# Side-chain swaps in a nanobody against a DUF1491 protein

The target was a DUF1491 domain-containing protein from Alphaproteobacteria, possibly a single domain of it. Its site combined the end of a helix, neighbouring strands and loops bearing several aspartates.

Target sequence: MFGIATSIIVQRLTQMVNNQAGYAVVVHRGDPTGGILLVLLEHPCGINLFQPERHLETNTIEWRLAKENMPEAEARQWVEHYTSFDADAWVISLEGKGSDDAMALLQDLVA

Starting nanobody: EVQLVESGGGVVQPGGSLRLSCVASRIIVSRNLMAWYRQTPGNQRDWLATINKKGQTEYADSVKGRFTVSRDNAKNTVYLQMNSLRPEDTALYYCRDMYLLYWGQGTLVTVSS

Modelled complex:
Amino acid sequence: MFGIATSIIVQRLTQMVNNQAGYAVVVHRGDPTGGILLVLLEHPCGINLFQPERHLETNTIEWRLAKENMPEAEARQWVEHYTSFDADAWVISLEGKGSDDAMALLQDLVA
Amino acid sequence: EVQLVESGGGVVQPGGSLRLSCVASRIIVSRNLMAWYRQTPGNQRDWLATINKKGQTEYADSVKGRFTVSRDNAKNTVYLQMNSLRPEDTALYYCRDMYLLYWGQGTLVTVSS
């Protein structure tokens, strides 16, 4: 994905969160090379979905908030629908300590 | 860099039809999830239709039954067939790849009597 295999990006993000005693899990495995990466950030208020977006003029990618404060059942239904249609997509879920650092790392890896 | 070039927009009367084309370069449309969006001034781009690698299609409720997404792999082109056009379909129409997230430049569709 964006010059780096998506499986490698996912590996590094999940290691970072888990090494800081957070909780990271791969919810759906996609295409290891070029699959799009969607990120669920779990908070006490609910689950936030982040999707990547390309800015044409700067040619930069950032993960933008697409859905906010979803209940667990809604997030699960959304992921099941999306991945049934785009089986190449990756979905990871991050919770707790290290989640903000993982999002910063994600931005650095694709820059 | 990936380029997506939309064409086929124009002025059409209500009830009319248009076919939009999106010619891709440096990306293979059959190995990608490709989508159509539209935008009116001051609003977000609205998702309309998607075609996946298997050729399966999905549509927004507002266009279901009237619009059809398809592709021609030999021409590396994605199409949006628009039938039964209404004035509210007036917008700038964009093609998007979901692999590298590039957008086309857009093609204008105006539906007016």

Numbering ran sequentially along each chain rather than by an antibody scheme. All structures and changes in binding were computed from modelled interfaces, and none was measured.

## E58->R/L100->Q

Binder E58, in CDR2, hydrogen-bonded to target H81 and rested against F85, while the backbone of CDR3 residue L100 bonded to target R54. With the starting design as the baseline, the pair raised predicted affinity and became the running best.

The new arginine bonded to target S84 and to both the side chain and backbone of H81, and the glutamine kept the backbone bond. Binder Y99 also gained a bond to target D86. Arginine's reach and charge may have suited this acidic neighbourhood, though neither swap was isolated.

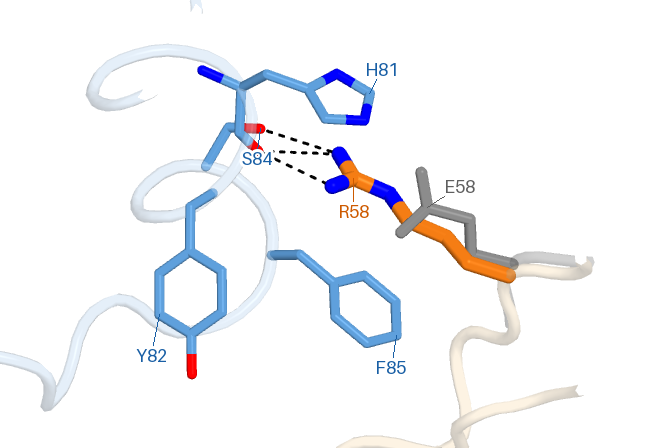
E58->R, with the old side chain gray, the new one orange, and target H81, Y82, S84 and F85 blue. Here and below, any dashes link polar atoms that lie close in one sampled model; some don't hold up in repeat predictions, and the text doesn't count them.

## Q56->E

Binder Q56, in CDR2, only grazed target F85. By the model's reckoning, this mutant was about as good a binder as the running best, and it was not kept. Glutamate made the same glancing contact, probably too peripheral to matter in this pose.

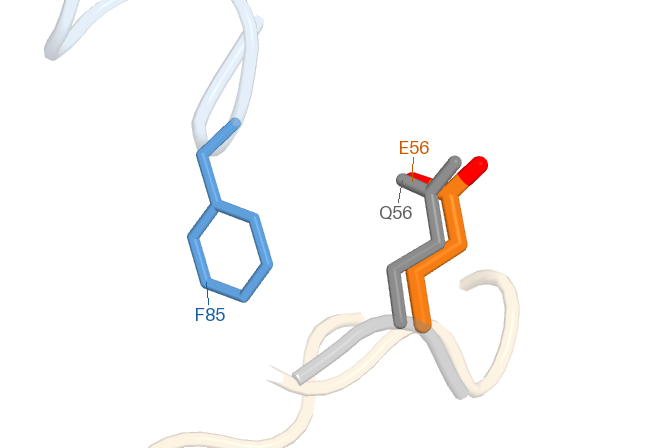
Q56->E beside target F85.

## Y99->T

In CDR3, Y99 hydrogen-bonded to target D86 and D88. Applied to this binder, Y99->T yielded a looser predicted complex and was dropped. Threonine merely brushed target M1 and G34, and binder L101 lost contact with target F2 and E53. The shorter side chain apparently could not carry its hydroxyl to the aspartates.

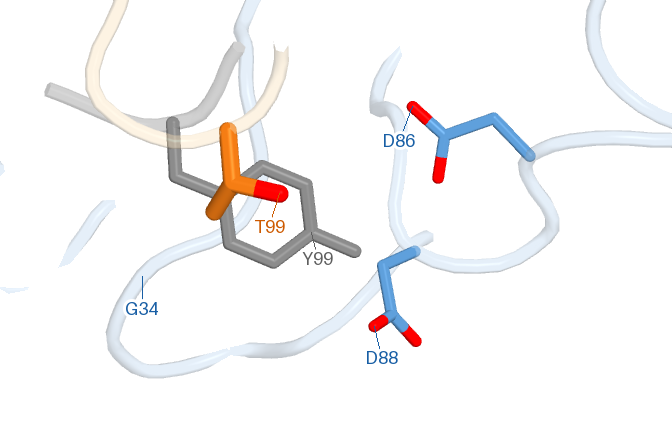
Y99->T with target G34, D86 and D88.

## R96->F/Y102->V

Within CDR3, R96 formed a salt bridge with target E53, and Y102 lay against target R54. The prediction marked this mutant as strongly affinity-reducing, and it was discarded. No reliable pose emerged. Losing the charge pair, the aromatic ring or both could have been responsible.

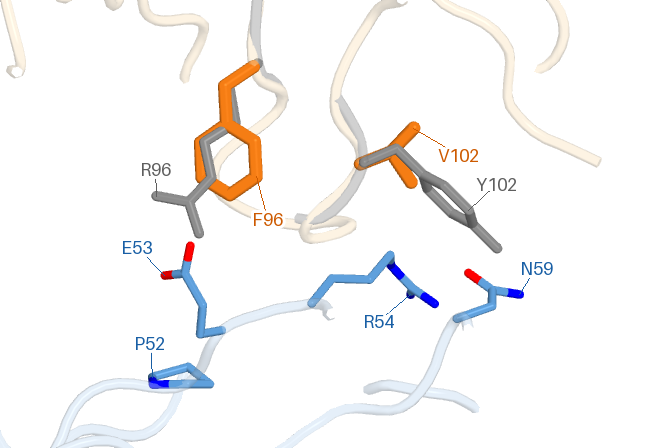
R96->F/Y102->V laid onto the earlier pose, with target P52, E53, R54 and N59.

## T50->Y/N52->W

Both CDR2 residues contacted target F85, and N52 also bonded to its backbone. When it came to these swaps, modelled binding got worse, so the running best stood.

The binder shifted, with tyrosine against target F85 and D86 and tryptophan scarcely engaged. Binder K53 exchanged target D88 for D31, and binder R58 lost its bonds to target H81. Two bulky rings may have been hard to accommodate beside the helix.

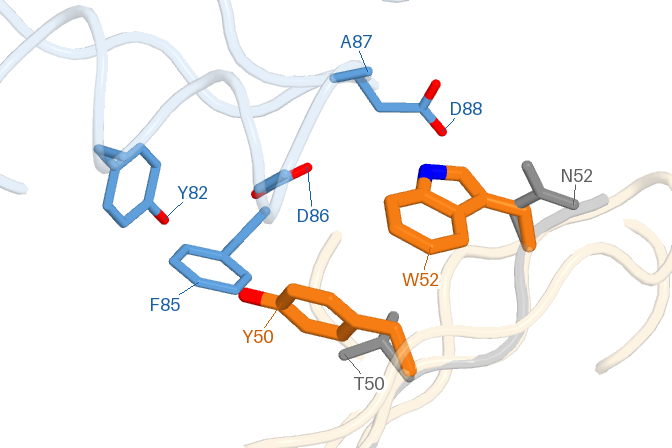
T50->Y/N52->W with target Y82, F85, D86 and D88, the old binder laid onto the new pose.

## L33->V/K53->H

CDR1 residue L33 touched target F85 and D86, and CDR2 residue K53 formed a salt bridge with target D88. The change seemed to hurt predicted binding badly and was not retained. The model could not place the mutant confidently. Mostly uncharged histidine would probably weaken the bridge, while valine would shorten the hydrophobic contact.

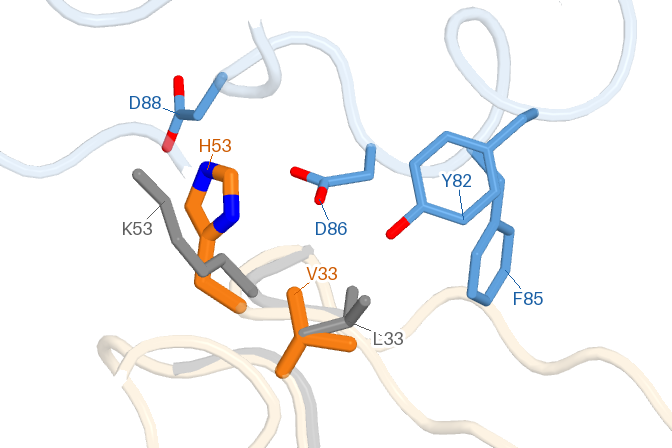
L33->V/K53->H laid onto the earlier pose, with target Y82, F85, D86 and D88.

## T50->R/L101->F

Binder T50 touched target F85, while L101 in CDR3 nestled among target F2, I36, P52, E53 and I61. Relative to the running best, the pair sharply lowered computed affinity and was rejected. The pose was uncertain. Phenylalanine may have overfilled the largely hydrophobic patch, or arginine may have crowded target F85.

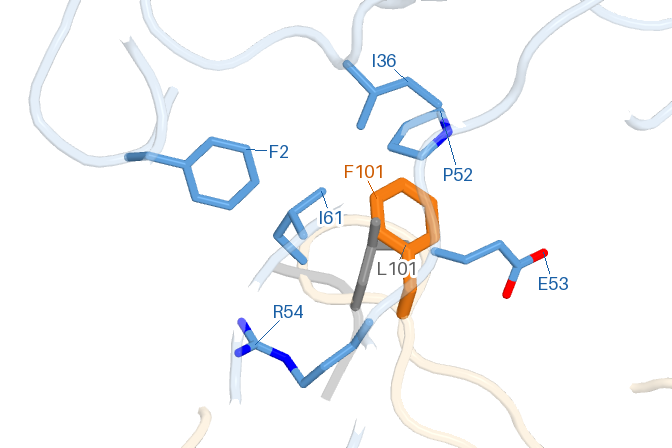
L101->F among target F2, I36, P52 and I61.

## K54->R

Binder K54, in CDR2, had no lasting contact with the target. By the model's reckoning, the K54->R mutant was a stronger binder, and it became the running best.

Arginine found no steady partner either, but the pose moved. Framework W47 met target F85, binder K53 paired with target D31, and binder R58 bonded to the backbone of target S84, while binder T50 and N52 released F85. The benefit was presumably indirect, although T50->Y/N52->W had gained the same contacts and fared worse, so they did not explain it alone.

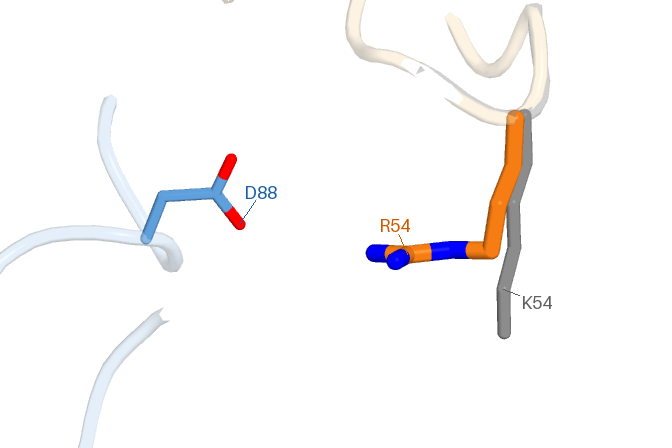
K54->R with target D88, the old binder laid onto the new pose.

## Q56->E with binder R54

Binder Q56 now lacked any steady target contact. Applied to this binder, Q56->E yielded a far looser predicted complex and was set aside.

Glutamate likewise had no stable partner, but the contacts gained with K54->R vanished, and binder T50 and K53 returned to target F85 and D88. Added negative charge may have disfavoured the newer pose near the acidic loops. The size of the loss was unexplained, but a previously neutral swap had proved dependent on its background.

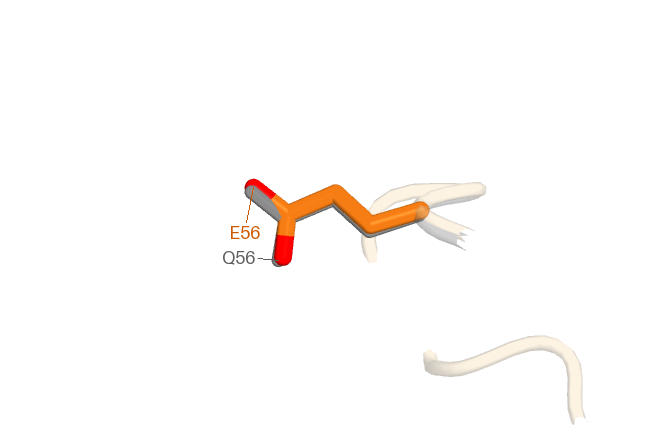
Q56->E, with the old binder laid onto the new pose and no target residue close enough to draw.

## L101->F/Y102->V

Binder L101 sat against target I36, P52 and I61, while binder Y102 lay along target R54 and hydrogen-bonded to it and N59. The pair was predicted to be strongly affinity-reducing and was dropped. No dependable structure resulted. Valine could not supply tyrosine's side-chain bonds, and phenylalanine may again have fitted poorly.

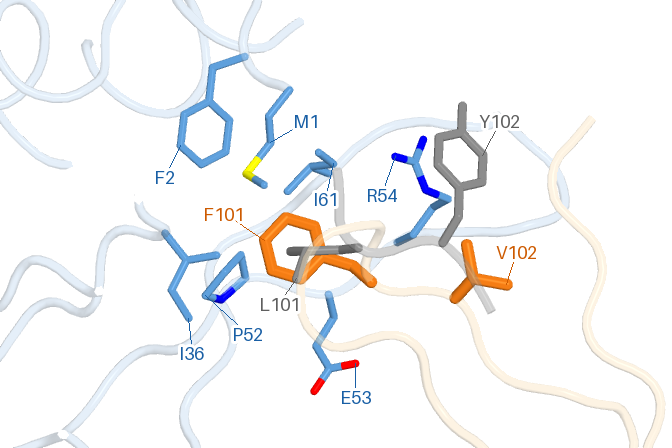
L101->F/Y102->V with target I36, P52, R54 and I61.

## L101->G/Y102->V

This mutant shrank the same two CDR3 residues, which covered target I36 and the adjoining strands. Here, modelled binding got much worse, leaving the running best unchanged. The binder could not be placed reliably, plausibly because both the hydrophobic contact and tyrosine's bonds had been stripped away.

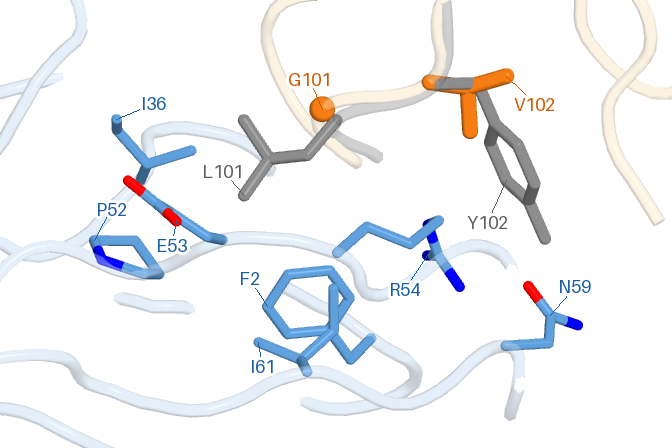
L101->G/Y102->V laid onto the earlier pose, with target I36, P52, R54, N59 and I61.

## K53->R/L101->I

Binder K53 paired with target D31, and binder L101 contacted target I36, P52 and I61. The change seemed to hurt greatly in the prediction and was not kept. No convincing pose remained. Because charge and hydrophobicity were preserved, shape probably mattered at one or both positions.

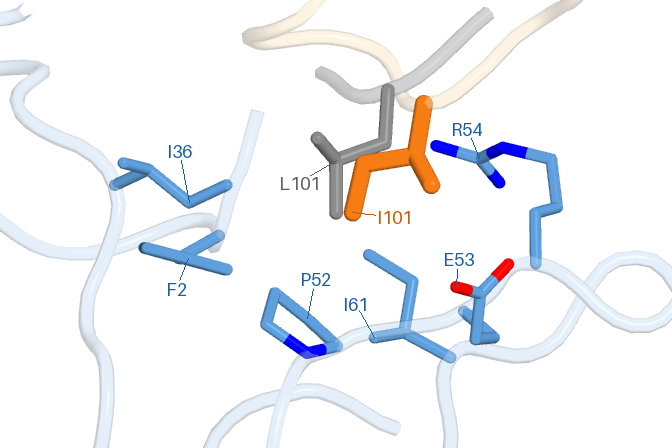
L101->I among target F2, I36, P52 and I61.

## L101->V/Y102->F

Binder L101 occupied the hydrophobic patch, beside the bonds from Y102 to target R54 and N59. With the running best as the baseline, these swaps greatly lowered predicted affinity and were discarded. The complex was unresolved. Valine's shorter reach or phenylalanine's missing hydroxyl could each have contributed.

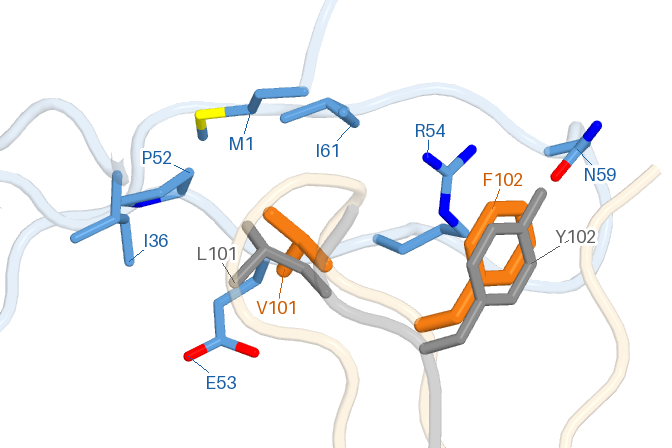
L101->V/Y102->F with target I36, P52, R54, N59 and I61.

## R58->K/Q100->D

Binder R58 touched target S84 and bonded to its backbone, while the backbone of binder Q100 bonded to target R54. The model reckoned this mutant roughly equal to the running best, which stayed in place.

Both bonds survived, aspartate added one to the backbone of target M1, and binder L101 also met M1. The tolerance probably arose because lysine could donate the same bond as arginine, and position 100 bound chiefly through its main chain.

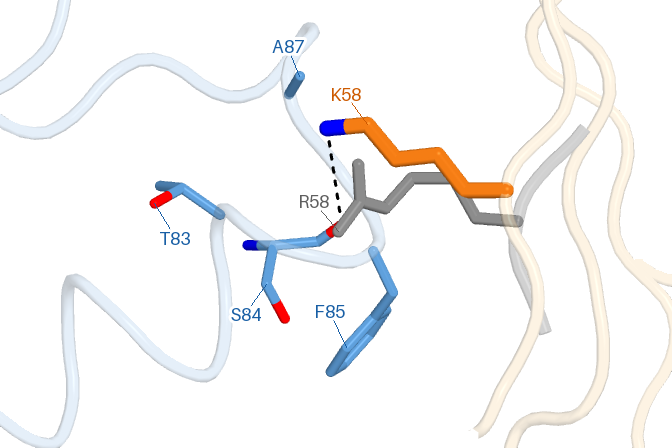
R58->K with target T83, S84, F85 and A87.

## Y102->D

Binder Y102 leaned on target R54 and bonded to both it and N59. Applied alone, Y102->D yielded a much looser binder in the model and was rejected. No trustworthy pose was found. Although aspartate can pair with arginine, its charge apparently could not replace tyrosine's ring and reach.

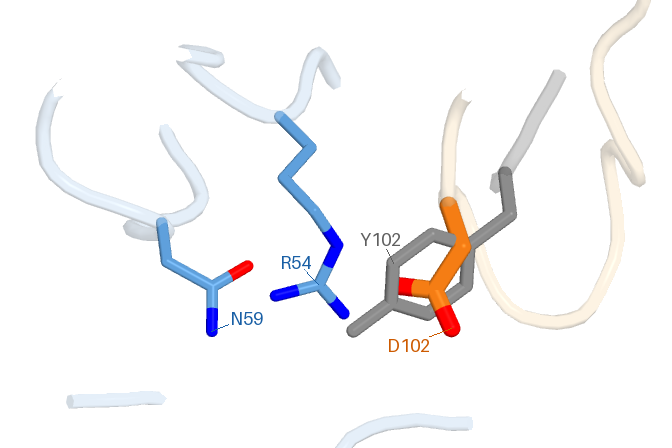
Y102->D beside target R54 and N59.

## R31->S/N32->T

Neither of these CDR1 residues contacted the target consistently. The prediction classed the pair as affinity-enhancing, making it the running best. The new residues also lacked steady contacts, and the only contact change was that binder R58 no longer nestled against target S84. The contacts did not explain the gain, though an effect on CDR1 conformation was possible.

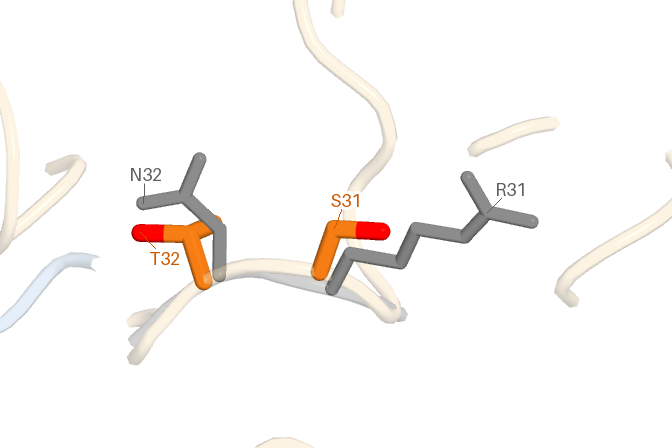
R31->S/N32->T, with no target residue near enough to draw.

## Q100->N/L101->D

Binder Q100 made its backbone bond to target R54, and binder L101 rested on target I36 and P52. When it came to this pair, computed binding got far worse, and the mutant was dropped. Its placement was uncertain. Burying a carboxylate in the hydrophobic patch seemed the likelier cause, since position 100 had accepted other side chains.

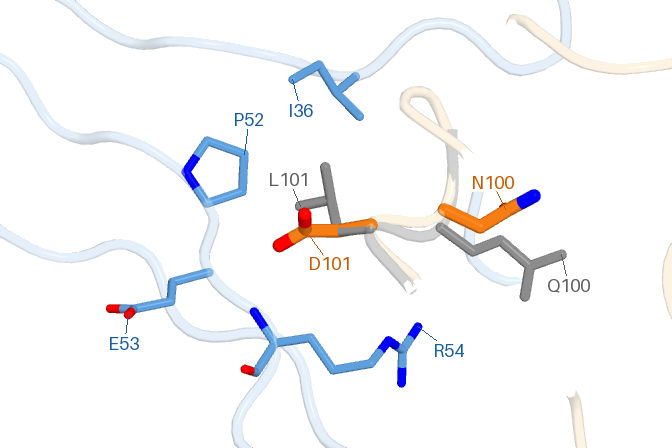
Q100->N/L101->D laid onto the earlier pose, with target I36, P52, E53 and R54.

## R31->S/N32->T/K54->R/E58->R/L100->Q

The best design overall carried these five swaps. It was predicted to bind far better than the start, with a confidently modelled interface.

Final sequence: EVQLVESGGGVVQPGGSLRLSCVASRIIVSSTLMAWYRQTPGNQRDWLATINKRGQTRYADSVKGRFTVSRDNAKNTVYLQMNSLRPEDTALYYCRDMYQLYWGQGTLVTVSS

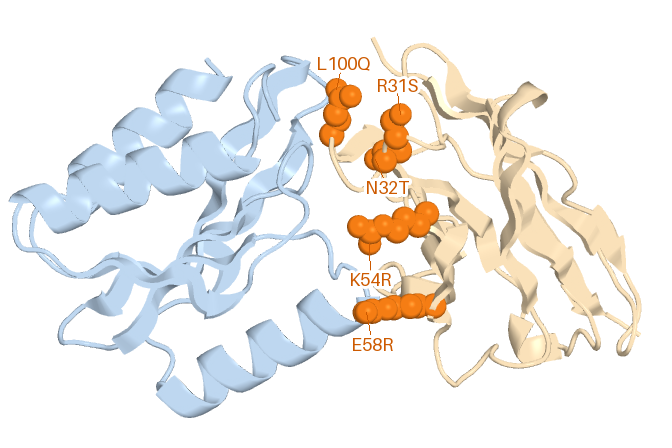
The final complex, with the target pale blue, the binder pale orange and side chains differing from the start as orange spheres.

The predictions favoured a CDR3 with tyrosine at 99 reaching the target's loops around D31 and D88, leucine at 101 on target I36 and P52, and tyrosine at 102 against target R54 and N59. Single swaps supported both tyrosines. Every mutant replacing L101 fared far worse, although each carried a second swap. Position 100, bonding through its backbone, was more permissive.

Elsewhere, the preferred model placed hydrophobic binder residues L33, W47 and M98 around target F85 and D86, lysine at 53 opposite target D31, and a long, basic donor at 58 beside target S84. Binder R54 and the S31/T32 pair were favoured without steady contacts of their own. The predictions argued against shrinking either tyrosine, reshaping or charging position 101, putting bulky rings at both 50 and 52, and introducing glutamate at 56 once the binder carried R54.